# Reading the interface between a minibinder and a DOMON-like domain

The surface covered by the binder was made largely of loops, edged by a short helical stretch and several strands. It offered exposed backbone, proline rings and a number of acidic side chains. The target was a DOMON-like domain-containing protein from Sphingomonadales, possibly one domain of the full protein, and the binder was a 70-residue minibinder that faced it with two helices. Every structure and binding effect described here was computed, and none was measured.

Target sequence: MDNILKLLCHKETQAKSIKNVAVEAMLSGQGQLSLRYHVDCHISALETGHPKPPMRTDRLWESTCFEIFLRGEGQAYIELNFAPSGQWAAYHFTRYRGGMTALDIAAPQIALNESESRFALEAGVQLPKDWTGLDLQAAISCVCEETDGVKSYWALAHNYDRPDFHDQACFTKILKAAGTA

Starting binder: VSEENKKIIKELEKIKAALMKEHHGYNRLARIAYASPEKNGPKRVALFSALADKVYAKILAIAEIIKELE

Backbone model:
Amino acid sequence: MDNILKLLCHKETQAKSIKNVAVEAMLSGQGQLSLRYHVDCHISALETGHPKPPMRTDRLWESTCFEIFLRGEGQAYIELNFAPSGQWAAYHFTRYRGGMTALDIAAPQIALNESESRFALEAGVQLPKDWTGLDLQAAISCVCEETDGVKSYWALAHNYDRPDFHDQACFTKILKAAGTA
Amino acid sequence: VSEENKKIIKELEKIKAALMKEHHGYNRLARIAYASPEKNGPKRVALFSALADKVYAKILAIAEIIKELE
């Protein structure tokens, strides 16, 4: 499995107990996006919250939240957020942090797995028709809250002295639309 | 940081670690109750979620005290 991508902790944030964050991402020709985030830490150190109805919810990034941004050829991009609670969000932007609207998708399938030294979140998302059949540039990130309140910001790339997951320089992974047979 | 404060911090870290395990345990019990078909499931989720939140508040208070002693 050569799809494992390491996320980098932003230099202006300091993880205490989080040892590593990695992600596997796959995109099918039919627009099915499959993600697996792994957080290496003592399981009791990561704040995951408790379960909630799997509804669209804003501001999930205020606690532990797993994210992916997808861009095609133009300036428009989408943002998908997945929380351990089962809550999620999806947004469409016409330009950098602008023109934001809710993205109409079915609720993602979210599953959690844990061991004493690893937390994992799996997400399955059916992308809208306009986003299927395309190779997409991805920015992949997460916010990790530790149970003592410390937050750290993890992404494929960081370009500023403050975390900014929307920055175009963060879209460093090309997801190929596979499985067209 | 004084040697006395270092000893106090070490004991507070032990208490914090135990509370962190308890907090995780309540969140895990809430998840089990959430997945359960039993009729008391929603009440059990609410109970374990509230217990997790109570323990979390204790963890944050201890973390603040440790920071003040450092």
């Amino acid at each position: 499995m050569d799809n494992i991508l390491k996320l980098l902790c932003h230099k202006e944030t300091q993880a205490k107990s989080i040892k590593n964050v990695a992600v596997e991402a796959m995109l099918s020709g039919q627009g099915q996006l499959s993600l697996r985030y792994h957080v290496d830490c003592h399981i009791s150190a990561l704040e995951t919250g408790h379960p909630k109805p799997p509804m669209r919810t804003d501001r999930l990034w205020e606690s532990t939240c797993f994210e992916i941004f997808l861009r095609g050829e133009g300036q428009a991009y989408i943002e998908l957020n997945f929380a351990p609670s089962g809550q999620w969000a999806a947004y469409h932007f016409t330009r950098y942090r602008g023109g934001m609207t809710a993205l109409d998708i079915a609720a993602p399938q979210i599953a959690l797995n844990e061991s004493e030294s690893r937390f994992a979140l799996e997400a399955g998302v059916q992308l809208p028709k306009d986003w299927t059949g395309l190779d997409l540039q991805a920015a992949i990130s997460c916010v990790c809250e530790e149970t003592d309140g410390v937050k750290s910001y993890w992404a494929l790339a960081h370009n500023y002295d403050r975390p900014d997951f929307h920055d175009q320089a963060c879209f460093t992974k090309i997801l190929k639309a596979a499985g067209t047979a | 940081v004084s040697e006395e404060n270092k000893k106090i911090i070490k004991e507070l870290e032990k208490i914090k670690a135990a509370l962190m395990k308890e907090h995780h345990g309540y969140n895990r019990l809430a998840r089990i109750a959430y997945a359960s078909p039993e009729k008391n499931g929603p009440k059990r989720v609410a109970l374990f979620s509230a217990l997790a939140d109570k323990v979390y508040a204790k963890i944050l208070a201890i973390a603040e005290i440790i920071k003040e002693l450092e």

Each round made one or more swaps in the running best and was judged against it. Residues belong to the binder unless they are identified as the target's.

## Round 1

Aspartate went in place of His23 and glutamine in place of His24, both in helix 1, with phenylalanine in place of Val45 in helix 2. Predicted affinity decreased sharply, and the starting design remained the running best.

His23 had hydrogen-bonded to target Glu47 and rested on target Thr147. His24 had lain against the target's Ile43 and Ser44 and bonded to its Glu114, while Val45 only grazed target Pro51. The variant could not be placed reliably. Aspartate beside a glutamate may have been repelled, but the three swaps could not be separated.

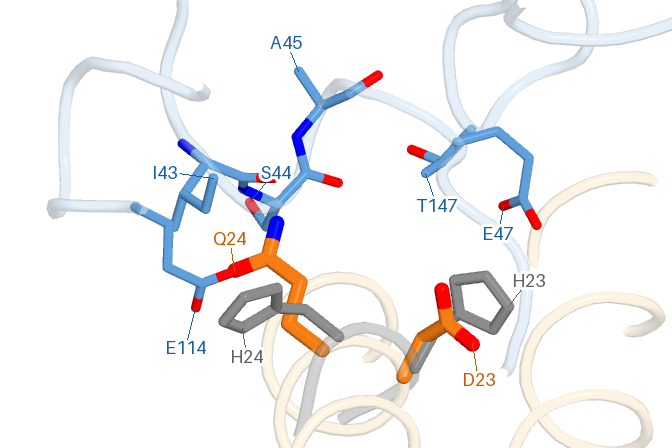
Glutamine for His24 and aspartate for His23, overlaid on the earlier pose near target Ile43, Ser44, Glu47 and Glu114, with old side chains gray, new ones orange and target residues blue. Only one of the repeated predictions is pictured each time, with dashes for its possible hydrogen bonds; the discussion ignores those that don't recur across predictions.

## Round 2

Methionine in place of His24 and tyrosine in place of Arg31, in helix 1, came with alanine in place of Tyr56 in helix 2. The result was a large decrease in predicted affinity, and the swaps were dropped.

The old side chains had all made hydrogen bonds: His24 to target Glu114, Arg31 to target Thr48 and Tyr56 to target Glu145. No dependable arrangement emerged without them. Changing three polar anchors at once may have been too much, though no single swap could be blamed.

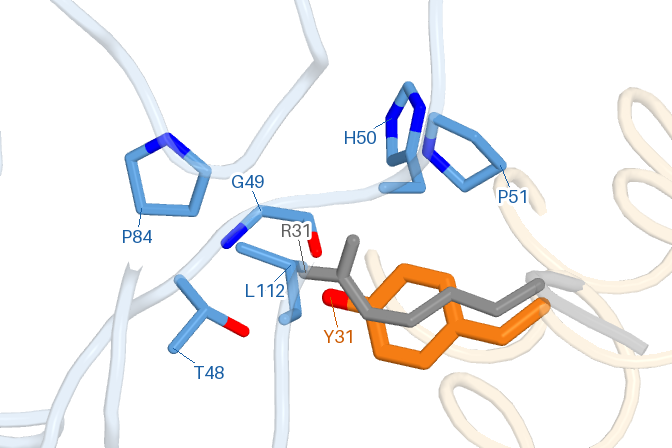
Tyrosine for Arg31, overlaid on the earlier pose beside target Thr48, Pro51 and Leu112.

## Round 3

With glycine in place of Ala63 in helix 2, predicted affinity was essentially unchanged, and the running best stood.

Ala63 had only brushed target Asp148. Glycine made no lasting contact, and nearby Ile59 also lost its packing on that aspartate. This edge of the interface apparently tolerated a small loss.

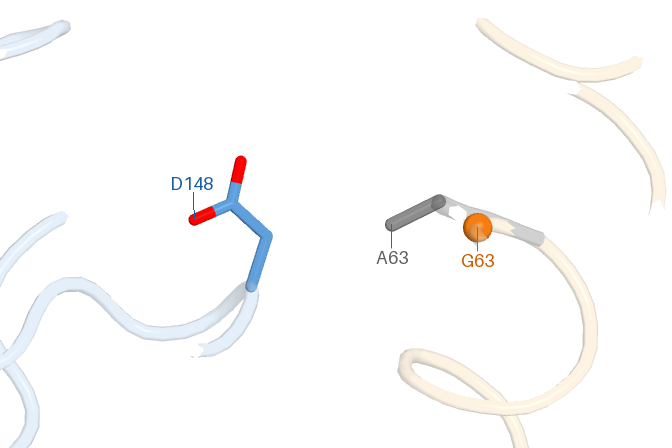
Glycine for Ala63 near target Asp148.

## Round 4

Alanine was put in place of Tyr56 in helix 2, this time alone. Predicted affinity increased, and the variant became the running best.

The tyrosine had lain against the target's Glu47 and Thr147 and bonded to its Glu145, whereas alanine made no steady contact. Asp53 gained a hydrogen bond to target His50 as Ser49 lost one, and Asn27 stopped packing on target Gly49. These changes did not clearly explain the gain. Perhaps a rigid, neutral ring fitted poorly between two carboxylates, which are costly to shield from water.

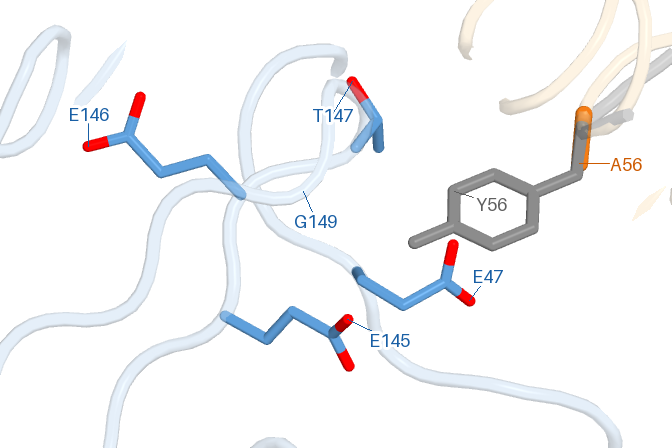
Alanine for Tyr56 beside target Glu47, Glu145 and Thr147.

## Round 5

Arginine in place of Asn27, in helix 1, left predicted affinity about level and was not kept.

In the running best, Asn27 bonded to target His50. Arginine instead formed a salt bridge with target Glu47, packed on target Gly49 and bonded to that glycine's backbone. The cost of immobilizing a long, well-hydrated side chain may have offset these additions.

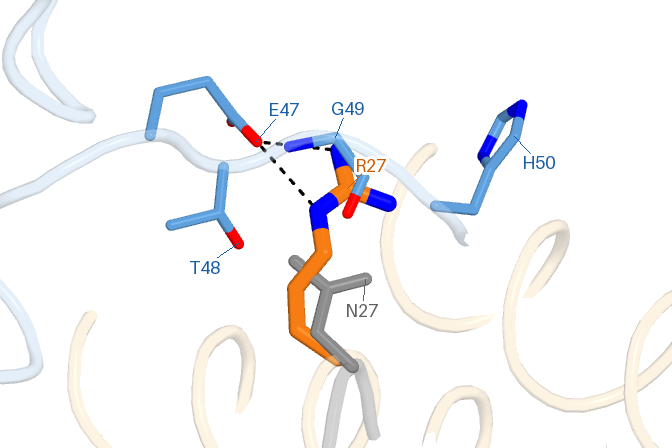
Arginine for Asn27 near target Glu47, Gly49 and His50.

## Round 6

Helix 1 received glutamate in place of Lys21, arginine in place of Asn27 and tryptophan in place of Arg31. Predicted affinity decreased, so none was carried forward.

Lys21 had scarcely reached the target's His42 and Ser44, and glutamate hydrogen-bonded to both. Arg27 traded the bond to target His50 for bonds to the target's Thr48 and Leu46 backbone. Arg31 had packed on the target's Pro51 and Leu112, bonded to its Thr48 and formed a salt bridge with its Glu114. Tryptophan kept the packing and added target Ser85, but made neither polar link, a possible source of the loss.

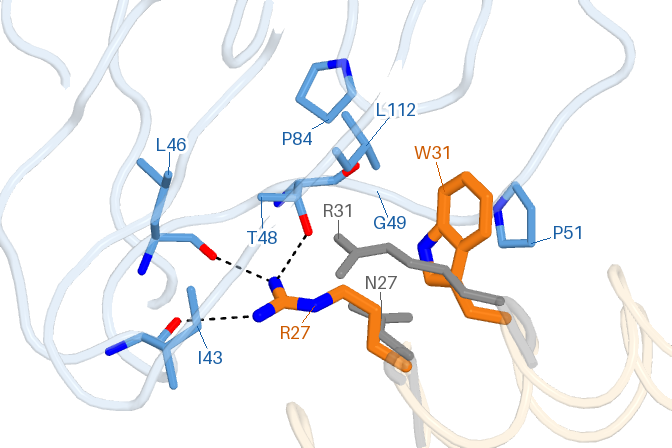
Tryptophan for Arg31 and arginine for Asn27 near target Leu46, Thr48, Pro51 and Leu112.

## Round 7

Tryptophan in place of Arg31 was then tried alone in helix 1. It decreased predicted affinity greatly and was discarded.

The ring spread over the target's His50, Pro51, Pro84, Ser85 and Leu112, and bonded to its Thr48 and Gly49 backbone. However, the salt bridge to target Glu114 vanished and the binder shifted. Although new contacts formed along helix 1, the binder's Lys16 lost its salt bridge to target Asp148, and Met20 left target Ser44. In this background, fitting the large ring seemed to cost useful interactions elsewhere.

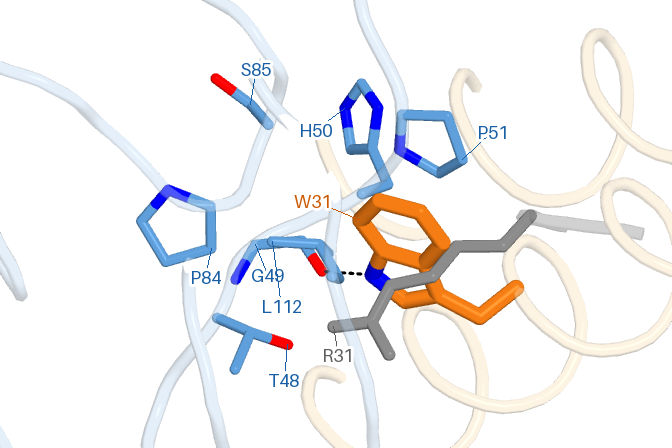
Tryptophan for Arg31 among target His50, Pro51, Pro84, Ser85 and Leu112.

## Round 8

Arginine in place of Asn27 and tryptophan in place of Arg31, in helix 1, were joined by valine in place of Ile59 in helix 2. A steep decrease in predicted affinity followed, leaving the running best as it was.

The binder adopted a different pose. Arg27 bonded to target Gln109, and Trp31 lay on the target's Gln109, Ala111 and Glu122. Position 59 moved from target Asp148 to target His50. The relocation suggested that the combination no longer supported the original fit.

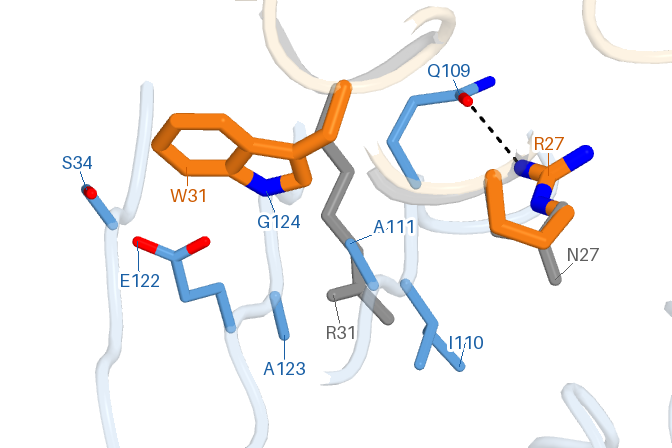
Tryptophan for Arg31 and arginine for Asn27 near target Gln109, Ala111 and Glu122, with the old binder overlaid on the new pose.

## Round 9

Isoleucine went in place of Met20 and tryptophan in place of Arg31 in helix 1, with serine in place of Gly41 in helix 2. Predicted affinity decreased by a wide margin, and the set was dropped.

Ile20 kept target Ser44 but exchanged target Ala45 for target Thr147. Trp31 covered the target's His50, Pro51, Ser85 and Leu112 without arginine's polar links, and neither residue at position 41 held a contact. His24 lost its bond to target Glu114, while Tyr34 lost both its packing and its backbone bond with target Lys52. These losses along helix 1 plausibly outweighed the added packing.

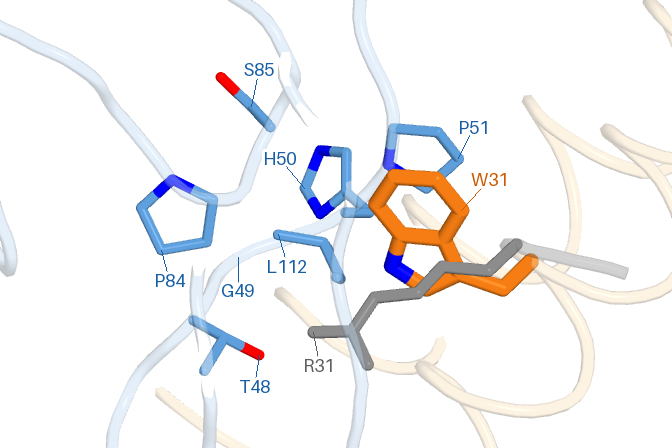
Tryptophan for Arg31 beside target His50, Pro51, Ser85 and Leu112.

## Round 10

On its own, isoleucine in place of Met20 in helix 1 decreased predicted affinity and was not retained.

Methionine had packed on the target's Ser44 and Ala45, but isoleucine reached only the serine. One helical turn away, His24 again lost its bond to target Glu114. Isoleucine branches close to the backbone, and that stiff bulk may have disturbed the histidine's placement.

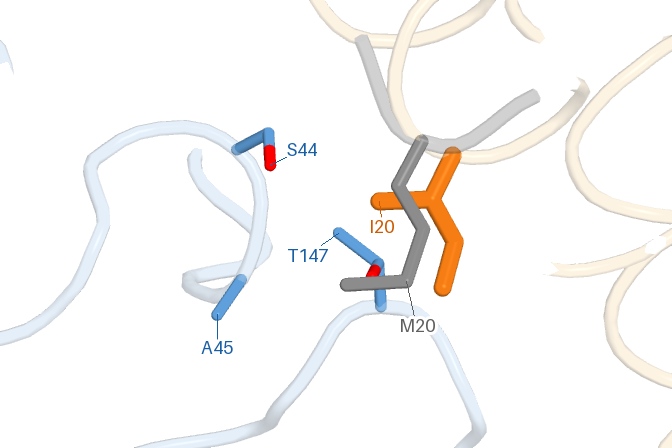
Isoleucine for Met20 near target Ser44, Ala45 and Thr147.

## Round 11

Tyrosine in place of Glu13 and leucine in place of Arg28, in helix 1, accompanied glutamate in place of Leu60 in helix 2. Predicted affinity decreased markedly, and the running best held.

Glu13 and Arg28 had only skimmed the target's Lys16 and Glu114 respectively, while Leu60 had packed on its Asp148. The variant's position was too uncertain to read contacts from. The swaps removed two complementary charges and put an acid near an acid, any of which could have mattered.

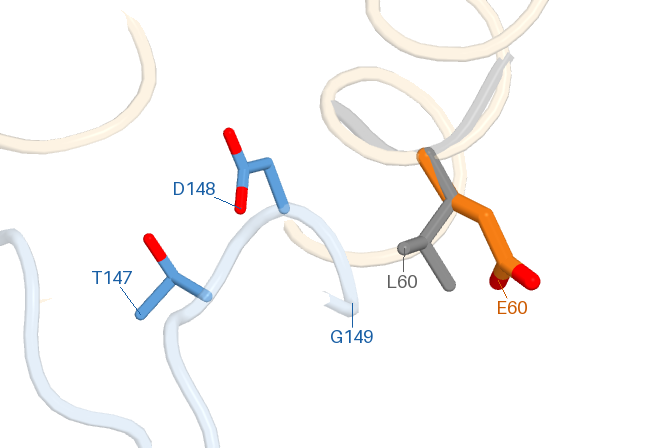
Glutamate for Leu60, overlaid on the earlier pose near target Thr147 and Asp148.

## Round 12

Isoleucine in place of Met20 and tryptophan in place of Arg31, in helix 1, were combined with arginine in place of Ala56 in helix 2. Predicted affinity increased, and all three entered the running best.

Where alanine had held no contact, Arg56 formed salt bridges with the target's Glu47 and Glu145, bonded to the backbone of its Glu146 and Thr147, and packed on its Glu47 and Thr147. Ile20 touched only target Ser44. Trp31 lay on the target's Pro51, Ser85 and Leu112 without the old polar links, and His24 lost its bond to target Glu114.

Since each helix 1 swap had been unfavorable alone, Arg56 was the likeliest source of the gain, though it was never tested separately. A flexible positive side chain could balance the carboxylates there as tyrosine could not.

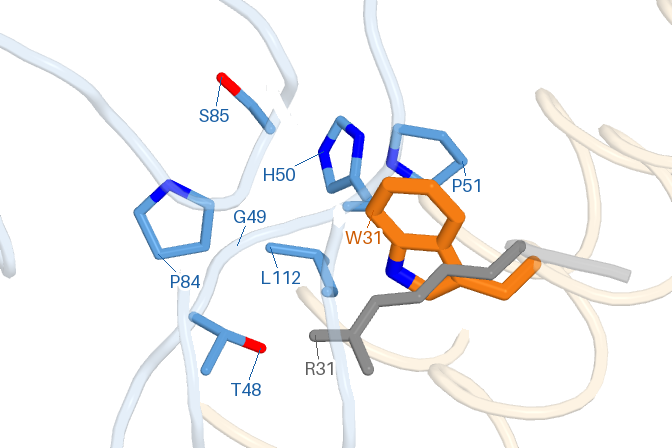
Tryptophan for Arg31 beside target Pro51, Ser85 and Leu112.

## Round 13

Glutamate was put in place of the binder's Lys16 in helix 1, with tryptophan in place of Ser49 and arginine in place of Leu60 in helix 2. The decrease in predicted affinity was large, and the swaps were abandoned.

The lysine had formed a salt bridge with target Asp148, on which Leu60 also packed, and Ser49 had sat against target His50. No trustworthy pose was found. Charge reversal beside the aspartate and crowding at the histidine were both possible causes.

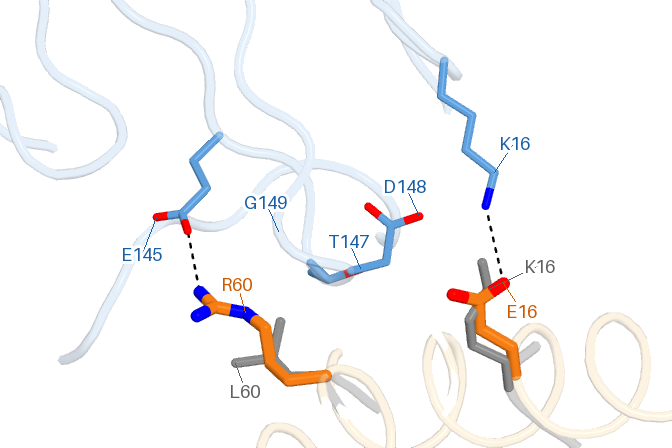
Arginine for Leu60 and glutamate for binder Lys16 near the target's Lys16, Thr147 and Asp148.

## Round 14

Threonine went in place of both Ala30 in helix 1 and Ile59 in helix 2, with tyrosine in place of Ala63, also in helix 2. Predicted affinity decreased strongly, and nothing was kept.

Ala30 had fitted against target Pro51, Ile59 had covered the target's Thr147 and Asp148, and Ala63 had just reached that aspartate. The variant lacked a convincing placement. Enlarging two small residues while making a packing residue polar may have spoiled the fit.

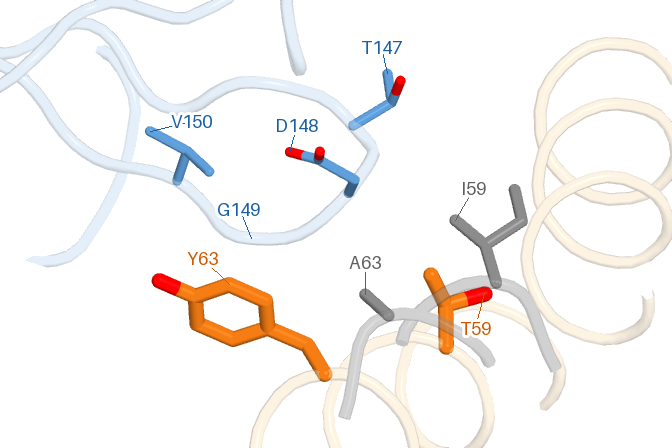
Tyrosine for Ala63 and threonine for Ile59 near target Thr147 and Asp148.

## Round 15

Helix 1 took asparagine in place of Lys16 and glutamate in place of Arg28, and helix 2 took glutamine in place of Asp53. This brought a heavy decrease in predicted affinity, so the running best stayed.

The binder's Lys16 had paired with target Asp148 and Asp53 had rested on target His50, while Arg28 had no stable partner. The new complex could not be modelled with confidence. Removing positive charge opposite an acidic surface was a plausible but unproven cause.

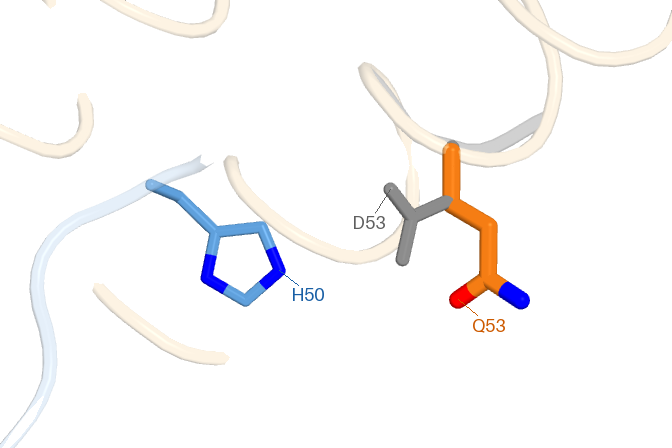
Glutamine for Asp53, overlaid on the earlier pose beside target His50.

## Round 16

Alanine in place of Ile20 and glutamate in place of Lys21, in helix 1, came with glutamine in place of Ala52 in helix 2. Predicted affinity increased, making this variant the running best.

Ala20 still packed on target Ser44. Lys21 and Ala52 had lacked steady contacts, but Glu21 bonded to the target's His42 and Ser44, and Gln52 bonded to its Gly49 backbone and to His50, against which it also packed. Glu13 gained a salt bridge with the target's Lys16, and His24 recovered its bond to target Glu114. That recovery fitted the idea that isoleucine had been obstructive, although no swap could be credited individually.

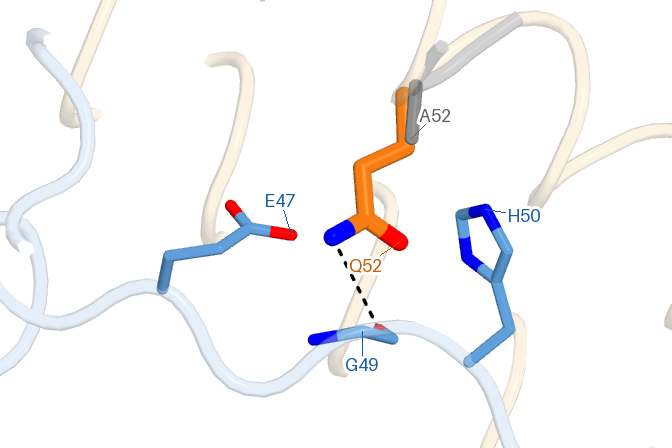
Glutamine for Ala52 near target Glu47, Gly49 and His50.

## The resulting design

The variant from round 16 was the overall best, with a confidently modelled interface and far higher predicted affinity than the start. It carried five changes: Ala20, Glu21, Trp31, Gln52 and Arg56.

Final binder: VSEENKKIIKELEKIKAALAEEHHGYNRLAWIAYASPEKNGPKRVALFSALQDKVRAKILAIAEIIKELE

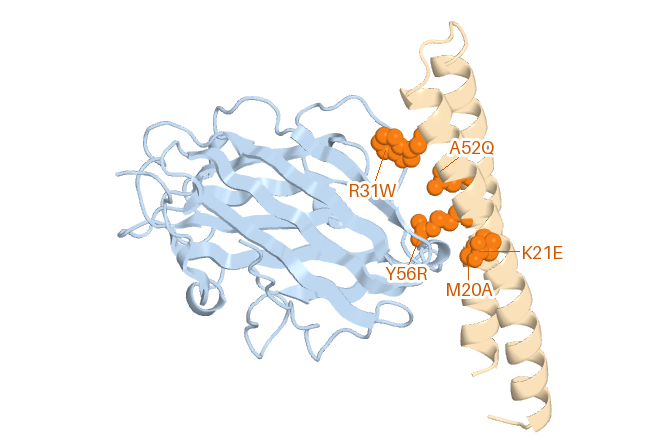
The whole final complex, with the target pale blue, the binder pale orange and side chains that differ from the start as orange spheres.

## What the target wanted from a binder

The predictions favored positive or hydrogen-bonding side chains opposite the target's acids. Arg56 joined the target's Glu47 and Glu145, and the binder's Lys16 paired with target Asp148. His23 met target Glu47, while His24 and Arg28 met target Glu114. At position 56, even alanine was preferred to tyrosine.

Along the target loop from Gly49 to Lys52, the favored design offered polar partners at positions 27, 52 and 53, and packed Ala30, Trp31 and Tyr34 around target Pro51. Nonpolar Ile59 and Leu60 covered the loop bearing target Asp148. Near the target's His42 and Ser44, the design paired a small residue at position 20 with a hydrogen-bond acceptor at 21. Much of this support came from combined swaps or unchanged residues, so individual contributions remained uncertain.

The predictions argued against isoleucine at 20 or tryptophan at 31 as lone swaps, since both succeeded only alongside Arg56. They also disfavored combinations that removed the histidines at 23 and 24, the positive charge at 16 or the nonpolar side chains at 59 and 60. Extra contacts alone did not ensure a predicted gain, especially when they displaced existing ones.